# Nanobody design review: a RelE/StbE family toxin

A lone phenylalanine stood out among the aliphatic and charged residues of a mostly helical site on the target, a RelE/StbE family addiction module toxin from Bacillota.

Target sequence: MKYKIVRTDKADEQLREITFYIAEDSGSIDIALNYLDKIEAAINDLEDFSMSGSIPRYSILRKQGYRVLIVERHLIFYKVDDNKRTVIIYAIVDGRREYRNLI

Starting nanobody: QVQLQESGGGLVQPGGSLRLSCAASGFDFSKHPMSWVRQAPGEGREWVSVIQHGIGLIYYVDSVKGRFTIARDNVKNTLYLLMDSLKSDDTAVYYCAKRGGSSSKDNYTYWGQGTQVTVSS

The predicted pose of the binder on its target:
Amino acid sequence: MKYKIVRTDKADEQLREITFYIAEDSGSIDIALNYLDKIEAAINDLEDFSMSGSIPRYSILRKQGYRVLIVERHLIFYKVDDNKRTVIIYAIVDGRREYRNLI
Amino acid sequence: QVQLQESGGGLVQPGGSLRLSCAASGFDFSKHPMSWVRQAPGEGREWVSVIQHGIGLIYYVDSVKGRFTIARDNVKNTLYLLMDSLKSDDTAVYYCAKRGGSSSKDNYTYWGQGTQVTVSS
């Protein structure tokens, strides 16, 4: 059964910022759009595989019920609401940076 | 079964305007990034504009900024390109495209048949 995917405004803003950063850094809109497509595909896979994400390494995030997808160098933090059959995307962050305050 | 059908092309004088339409079916139009791509004779394809409303992303290639506007109607499943102040360099076949990102198993770009835009005196 498919889960509904919803995304917070913060997660959408972070993904937009990542996309613009890649376009500017690479000098190629094609590279940025391909990366965006990869992140979107991974998020949308959660419709069928809502529990496929890893458990976060930090205990505070685990206790809050987060799961994480890894796409290239970015982490996608989400929660599953089984009662509503909904996956909620909370944050999309660079895994090499200090990210706990960005979630 | 993704289907994209462009319309609205034609012959127009420099400085003129056109509105291109793309009727979309076979996928959840409201959730997927849509784009316009153009190809001039003898040239490669160029991403003209992209709209990904979920993240609030709207992209335009520099040569069309301020002149072209991408828009979508999620009720009619239709993508638009409003083209103002047209120049001869805008002459091309314009394609509607659905970007990838549907899933890891369906991360392909889908294309329409194209509509010809010709800007000449």
């Amino acid at each position: 059964m498919k889960y509904k995917i919803v995304r917070t405004d913060k997660a959408d803003e972070q993904l937009r910022e990542i996309t613009f950063y890649i376009a500017e850094d690479s000098g190629s809109i094609d590279i940025a759009l391909n990366y965006l497509d990869k992140i979107e595909a991974a998020i949308n896979d959660l419709e069928d595989f809502s529990m496929s994400g890893s458990i976060p390494r930090y205990s505070i995030l685990r206790k809050q019920g987060y799961r994480v997808l890894i796409v290239e160098r970015h982490l996608i933090f989400y929660k599953v609401d089984d009662n509503k059959r909904t996956v909620i995307i909370y944050a999309i962050v660079d895994g090499r940076r200090e990210y706990r305050n960005l979630i | 079964q993704v289907q994209l059908q462009e319309s609205g092309g034609g012959l127009v004088q420099p400085g003129g305007s056109l509105r291109l339409s793309c009727a979309a079916s076979g996928f959840d139009f409201s959730k997927h990034p849509m784009s316009w791509v153009r190809q001039a004779p003898g040239e490669g394809r160029e991403w003209v504009s992209v709209i990904q409303h979920g993240i609030g992303l709207i992209y335009y290639v520099d040569s069309v900024k301020g002149r072209f506007t991408i828009a979508r109607d999620n009720v009619k499943n239709t993508l638009y390109l409003l083209m103002d102040s047209l120049k001869s360099d805008d002459t091309a076949v314009y394609y509607c495209a659905k970007r990838g990102g549907s899933s890891s198993k369906d991360n392909y770009t889908y294309w329409g048949q194209g509509t010809q835009v010709t800007v000449s005196s």

All structures and binding changes here came from a prediction model's assessment of each variant's interface, not from measurement. Every mutation was in the nanobody, and numbering was sequential along each chain. The parent was the best design at the time.

## Round 1: p.Gly54Asn and p.Ser104Asp

Gly54 in CDR2 grazed target Arg7 and Asp12, while Ser104 in CDR3 hydrogen-bonded to target Asp45. The pair came out far behind in the prediction. No reliable pose emerged, though repulsion between the new aspartate and Asp45 was a plausible cause.

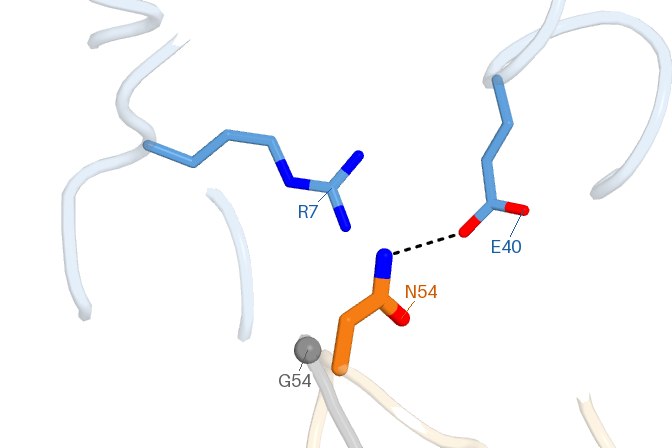
Mutation p.Gly54Asn near target Arg7 and Glu40, with the old residue gray, the new orange and the target's blue. In every panel, a dashed line is a polar contact in that particular model; the text goes by what most predictions agree on, which may be fewer bonds.

## Round 2: p.Val50Glu and p.Gly101His

Val50 in CDR2 rested against target Leu33, and the backbone of Gly101 in CDR3 hydrogen-bonded to target Ala41 and Asn44. These mutations were computed to be strongly unfavorable, leaving the pose uncertain. Charge beside a leucine or bulk in the loop could have been responsible.

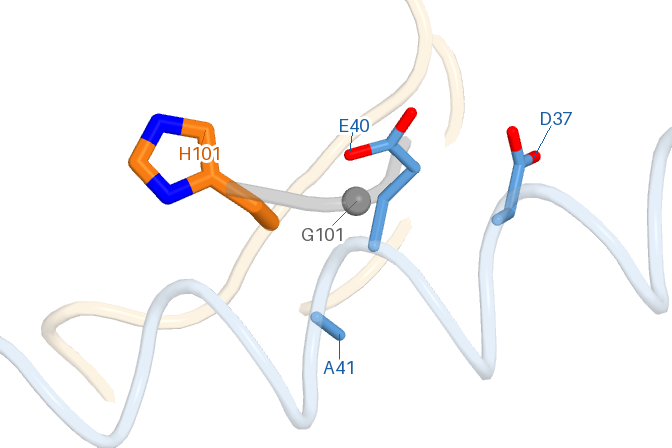
Mutation p.Gly101His on the parent's pose, near target Asp37, Glu40 and Ala41.

## Round 3: p.Arg99Thr and p.Ser104Leu

Arg99 in CDR3 formed a salt bridge with target Asp37 and a hydrogen bond with Asn34; Ser104 bonded to target Asp45. The variant fell far behind in the prediction and could not be placed confidently. Threonine probably lacked the necessary reach and charge, and leucine offered no hydroxyl.

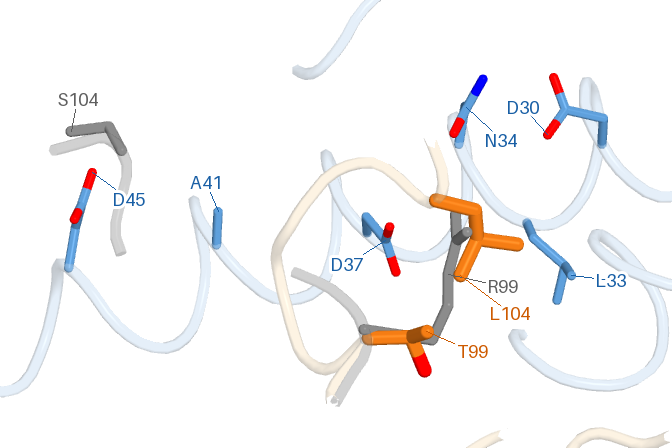
Mutations p.Arg99Thr and p.Ser104Leu on the parent's pose, near target Asn34, Asp37 and Asp45.

## Round 4: p.Ile55Gln

Ile55 in CDR2 nestled among target Asp12, Leu15, Arg16 and Leu36. Glutamine was computed to be highly unfavorable. No dependable pose remained, suggesting that this leucine-lined patch needed a hydrophobic partner.

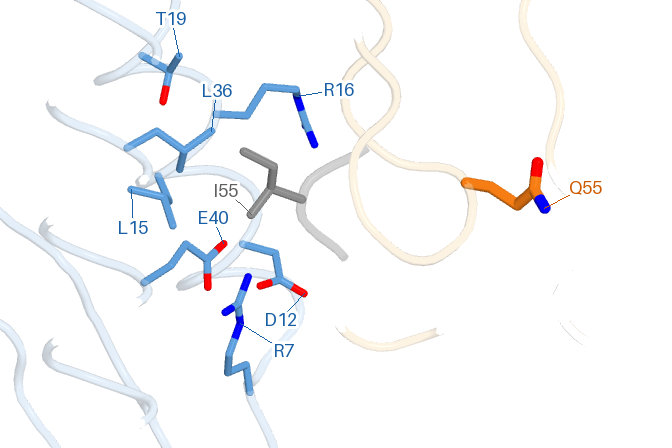
Mutation p.Ile55Gln on the parent's pose, near target Leu15, Arg16 and Leu36.

## Round 5: p.Ser103Leu and p.Ser104Gly

In CDR3, Ser103 skimmed target Ala41 and Asp45, beside Ser104's bonds to Asp45. The prediction put this pair far behind, without a trustworthy pose. Glycine removed a bonding hydroxyl and may have loosened the loop.

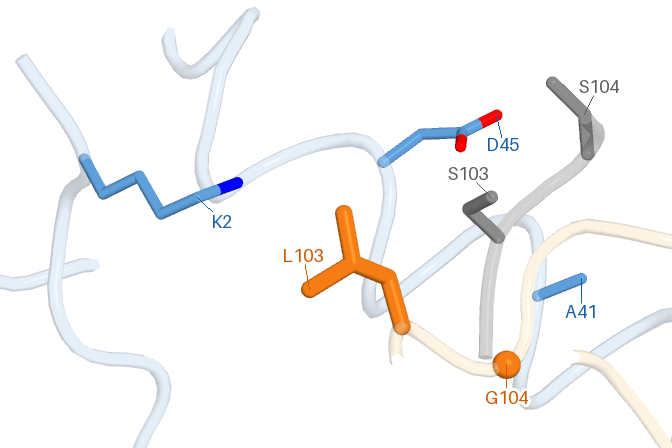
Mutations p.Ser103Leu and p.Ser104Gly on the parent's pose, near target Ala41 and Asp45.

## Round 6: p.Gly101Tyr

Gly101, the backbone partner of target Ala41 and Asn44, was now replaced alone. Tyrosine came out far behind in the prediction. The pose was unresolved, perhaps because the ring could not fit so close to the target.

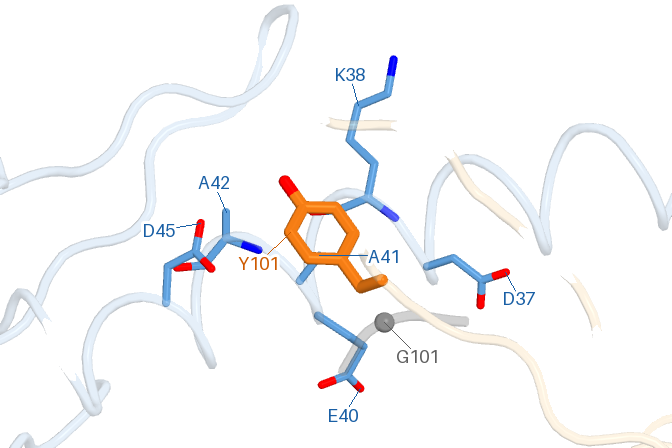
Mutation p.Gly101Tyr on the parent's pose, near target Asp37, Glu40 and Ala41.

## Round 7: p.Asn107Ala

Asn107 in CDR3 lay against target Asp37. Shortening it was computed to be very unfavorable and gave no convincing pose. Its amide may have supported the loop against this polar surface. The starting design remained the parent.

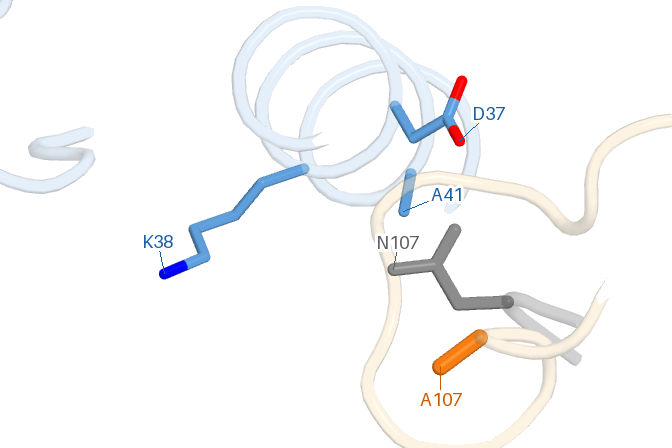
Mutation p.Asn107Ala on the parent's pose, near target Asp37, Lys38 and Ala41.

## Round 8: p.Gln52Tyr

Gln52 in CDR2 hydrogen-bonded to target Glu40. Tyrosine came out ahead in the prediction and was carried forward. It kept that bond, added one to target Arg7 and pressed against Leu36 and Glu40. A ring tipped with a hydroxyl probably suited this mix of nonpolar and charged neighbors.

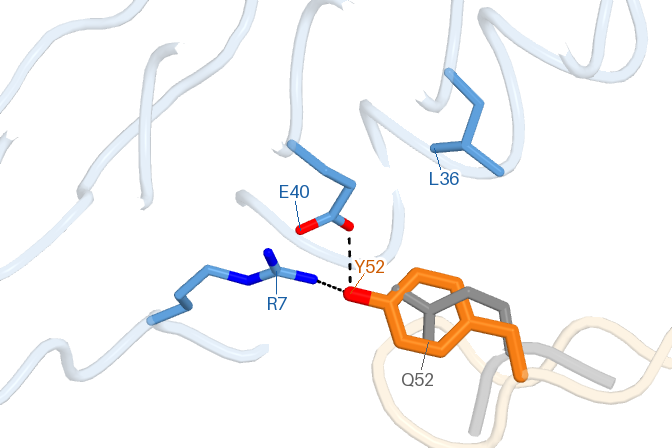
Mutation p.Gln52Tyr with target Arg7, Leu36 and Glu40.

## Round 9: p.Gly54Pro and p.Leu57Phe

In CDR2, Gly54 brushed target Arg7 and Asp12, and Leu57 leaned on target Thr19. The pair was computed to be favorable and entered the parent.

Phe57 spanned target Thr19, Phe20 and Ile29, while Pro54 stayed peripheral. Arg99 gained a salt bridge to target Asp30, and Ile55 lost target Leu36. Broader hydrophobic contact or a stiffer loop could have helped, but neither mutation was tested alone.

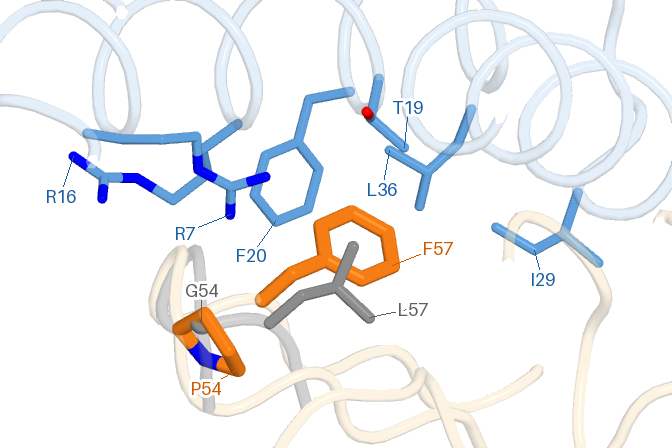
Mutations p.Gly54Pro and p.Leu57Phe with target Arg7, Thr19, Phe20 and Ile29.

## Round 10: p.Ser102Arg

Ser102 in CDR3 scarcely reached target Asn44. Arginine came out about level in the prediction and was not kept. Its backbone bonded to Asn44, but losses elsewhere, including Gly101's bond to target Ala41, may have offset that.

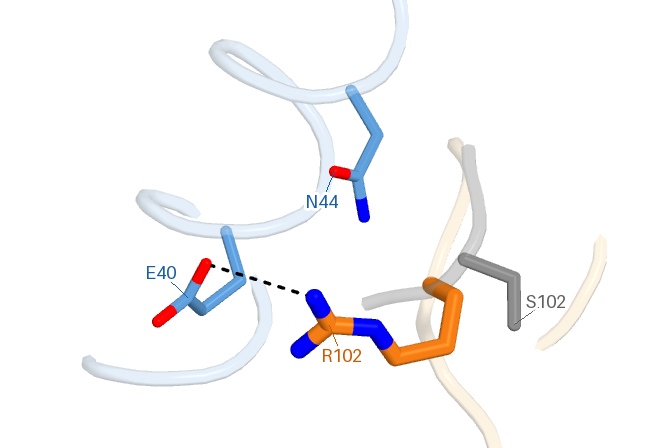
Mutation p.Ser102Arg with target Glu40 and Asn44.

## Round 11: p.Ile55Leu and p.Arg99Lys

Ile55 contacted target Asp12, Leu15 and Arg16, while Arg99 bridged target Asp30 and Asp37. The combination was computed to be unfavorable.

Leu55 kept its contacts and added target Leu36. Lys99 held target Asp30 but lost Asp37, and Gly101's backbone bonds disappeared. Lysine's inability to match arginine's broad charged group was a likely cause, although the leucine could have contributed.

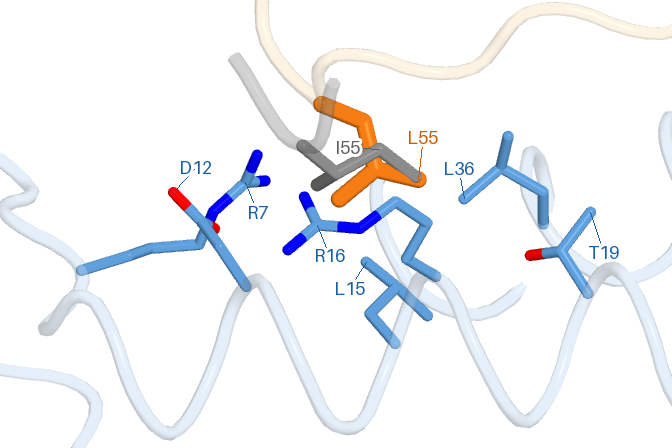
Mutation p.Ile55Leu with target Asp12, Leu15, Arg16 and Leu36.

## Round 12: p.Tyr52Val and p.Asn107Ser

Tyr52 bonded to target Arg7 and Glu40, whereas Asn107 now only skirted target Asp37, Lys38 and Ala41. The variant landed far behind in the prediction. Val52 retained just target Leu36, and Ser107 had no stable partner. Losing tyrosine's reach and hydroxyl probably mattered, though position 107 had also been sensitive.

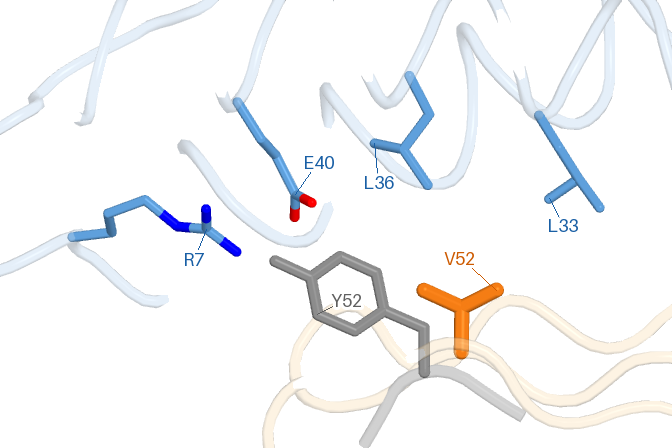
Mutation p.Tyr52Val with target Arg7, Leu36 and Glu40.

## Round 13: p.Pro54Asp and p.Gly100Ser

Pro54 lightly touched target Arg7 and Asp12, as Gly100 in CDR3 did target Asp37. Together the mutations were computed to be strongly unfavorable. Asp54 formed a salt bridge with Arg7, but Tyr52 lost its bonds to target Arg7 and Glu40. The new bridge may have disrupted a more valuable arrangement.

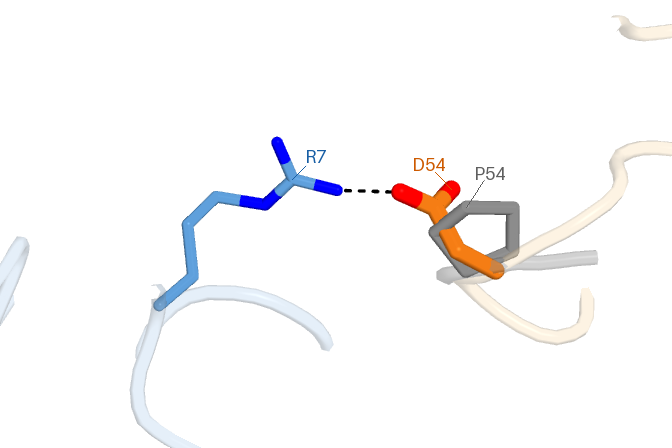
Mutation p.Pro54Asp with target Arg7.

## Round 14: p.Ser103Tyr

Ser103 made only glancing contact with target Ala41 and Asp45. Tyrosine was computed to be roughly neutral, so the parent stood. The ring met target Asn44, a gain perhaps canceled by losses such as Tyr52's bond to target Arg7.

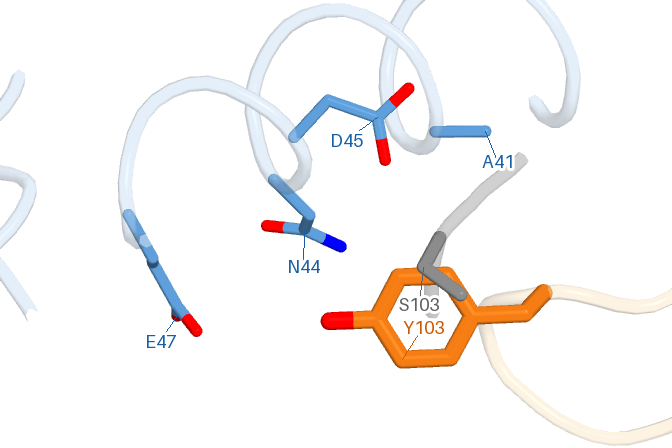
Mutation p.Ser103Tyr with target Ala41, Asn44 and Asp45.

## Round 15: p.Ser103Arg

The same lightly engaged serine became arginine. The prediction was essentially unchanged, and the parent stayed. Arg103 touched target Asn44 and formed a salt bridge with target Glu47, which may have been worth little at the interface's wet edge.

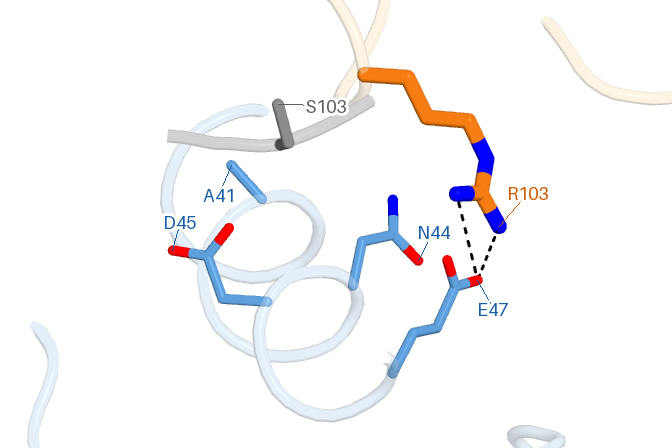
Mutation p.Ser103Arg with target Asn44, Asp45 and Glu47.

## Round 16: p.Pro33Ser and p.Gly101Arg

Pro33 in CDR1 grazed target Leu36, and Gly101 still bonded to target Ala41 and Asn44. This pair came out far behind in the prediction, with no reliable placement. Another large residue at 101 was the likelier cause, though Ser33's share was unknown.

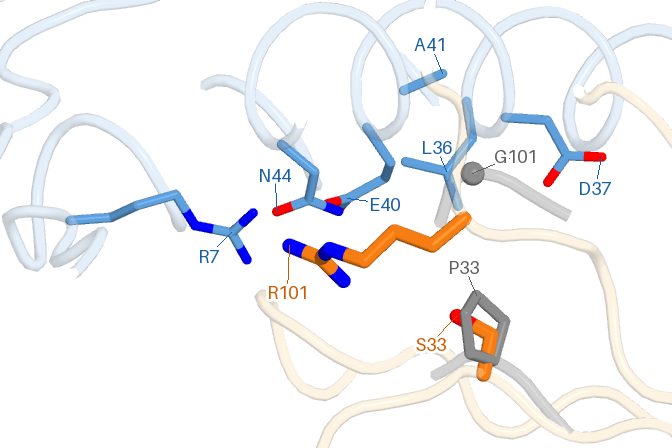
Mutations p.Pro33Ser and p.Gly101Arg on the parent's pose, near target Leu36, Ala41 and Asn44.

## Round 17: p.Val50Ser and p.Gly101Pro

Val50 sat against target Leu33, while Gly101 made its backbone bonds to target Ala41 and Asn44. The mutations were computed to be favorable, and both were kept.

The pose shifted: Ser50 only brushed target Ile29 and Leu33, and Pro101 made no lasting contact. Phe57 gained target Arg16, and nanobody Tyr59 gained target Phe20 and Ala23, while Tyr52's bond to target Arg7 was among the losses. The mutated residues' own contacts did not explain the gain, which may have come from reseating CDR2.

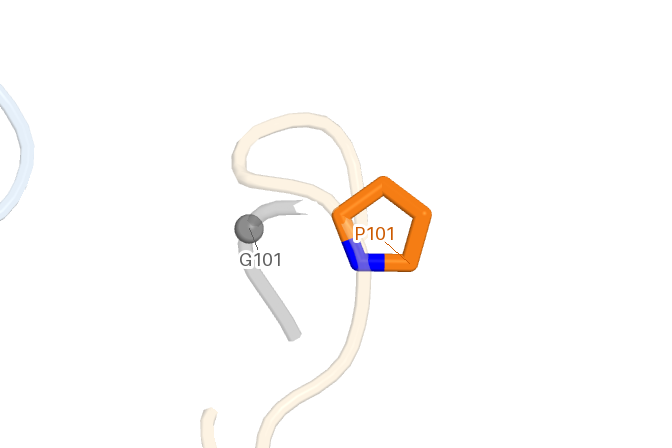
Mutation p.Gly101Pro, with the previous nanobody laid onto the new pose.

## The resulting design

The best design combined p.Val50Ser, p.Gln52Tyr, p.Gly54Pro, p.Leu57Phe and p.Gly101Pro. It came out far ahead of the start in the prediction, with a confidently modelled interface.

Final sequence: QVQLQESGGGLVQPGGSLRLSCAASGFDFSKHPMSWVRQAPGEGREWVSSIYHPIGFIYYVDSVKGRFTIARDNVKNTLYLLMDSLKSDDTAVYYCAKRGPSSSKDNYTYWGQGTQVTVSS

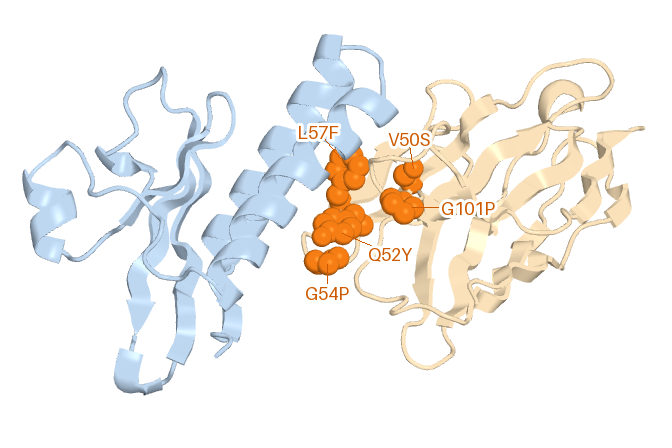
The final complex, with the target pale blue, the nanobody pale orange and the mutated side chains as orange spheres.

## What the predictions favored

The predictions favored a hydrophobic and aromatic CDR2: Tyr52 against target Leu36 and Glu40, aliphatic Ile55 by target Leu15 and Leu36, and Phe57 and Tyr59 around target Phe20 and Ile29. Framework Trp47 also covered Ile29.

Target acids took basic or polar partners: Asp37 paired with nanobody Arg99, Glu24 with framework Lys65, and Asp30 with nanobody Asn107. Enlarging nanobody positions 102 or 103 brought no predicted benefit.

The clearest things to avoid were polar glutamine at 55, a bulky residue at 101 and alanine at 107. Acids at 50 or 54 and replacements of Arg99 or Ser104 were also disfavored, but only paired mutations tested them. Likewise, the support for Pro54 with Phe57, and for Ser50 with Pro101, applied to each pair as a whole.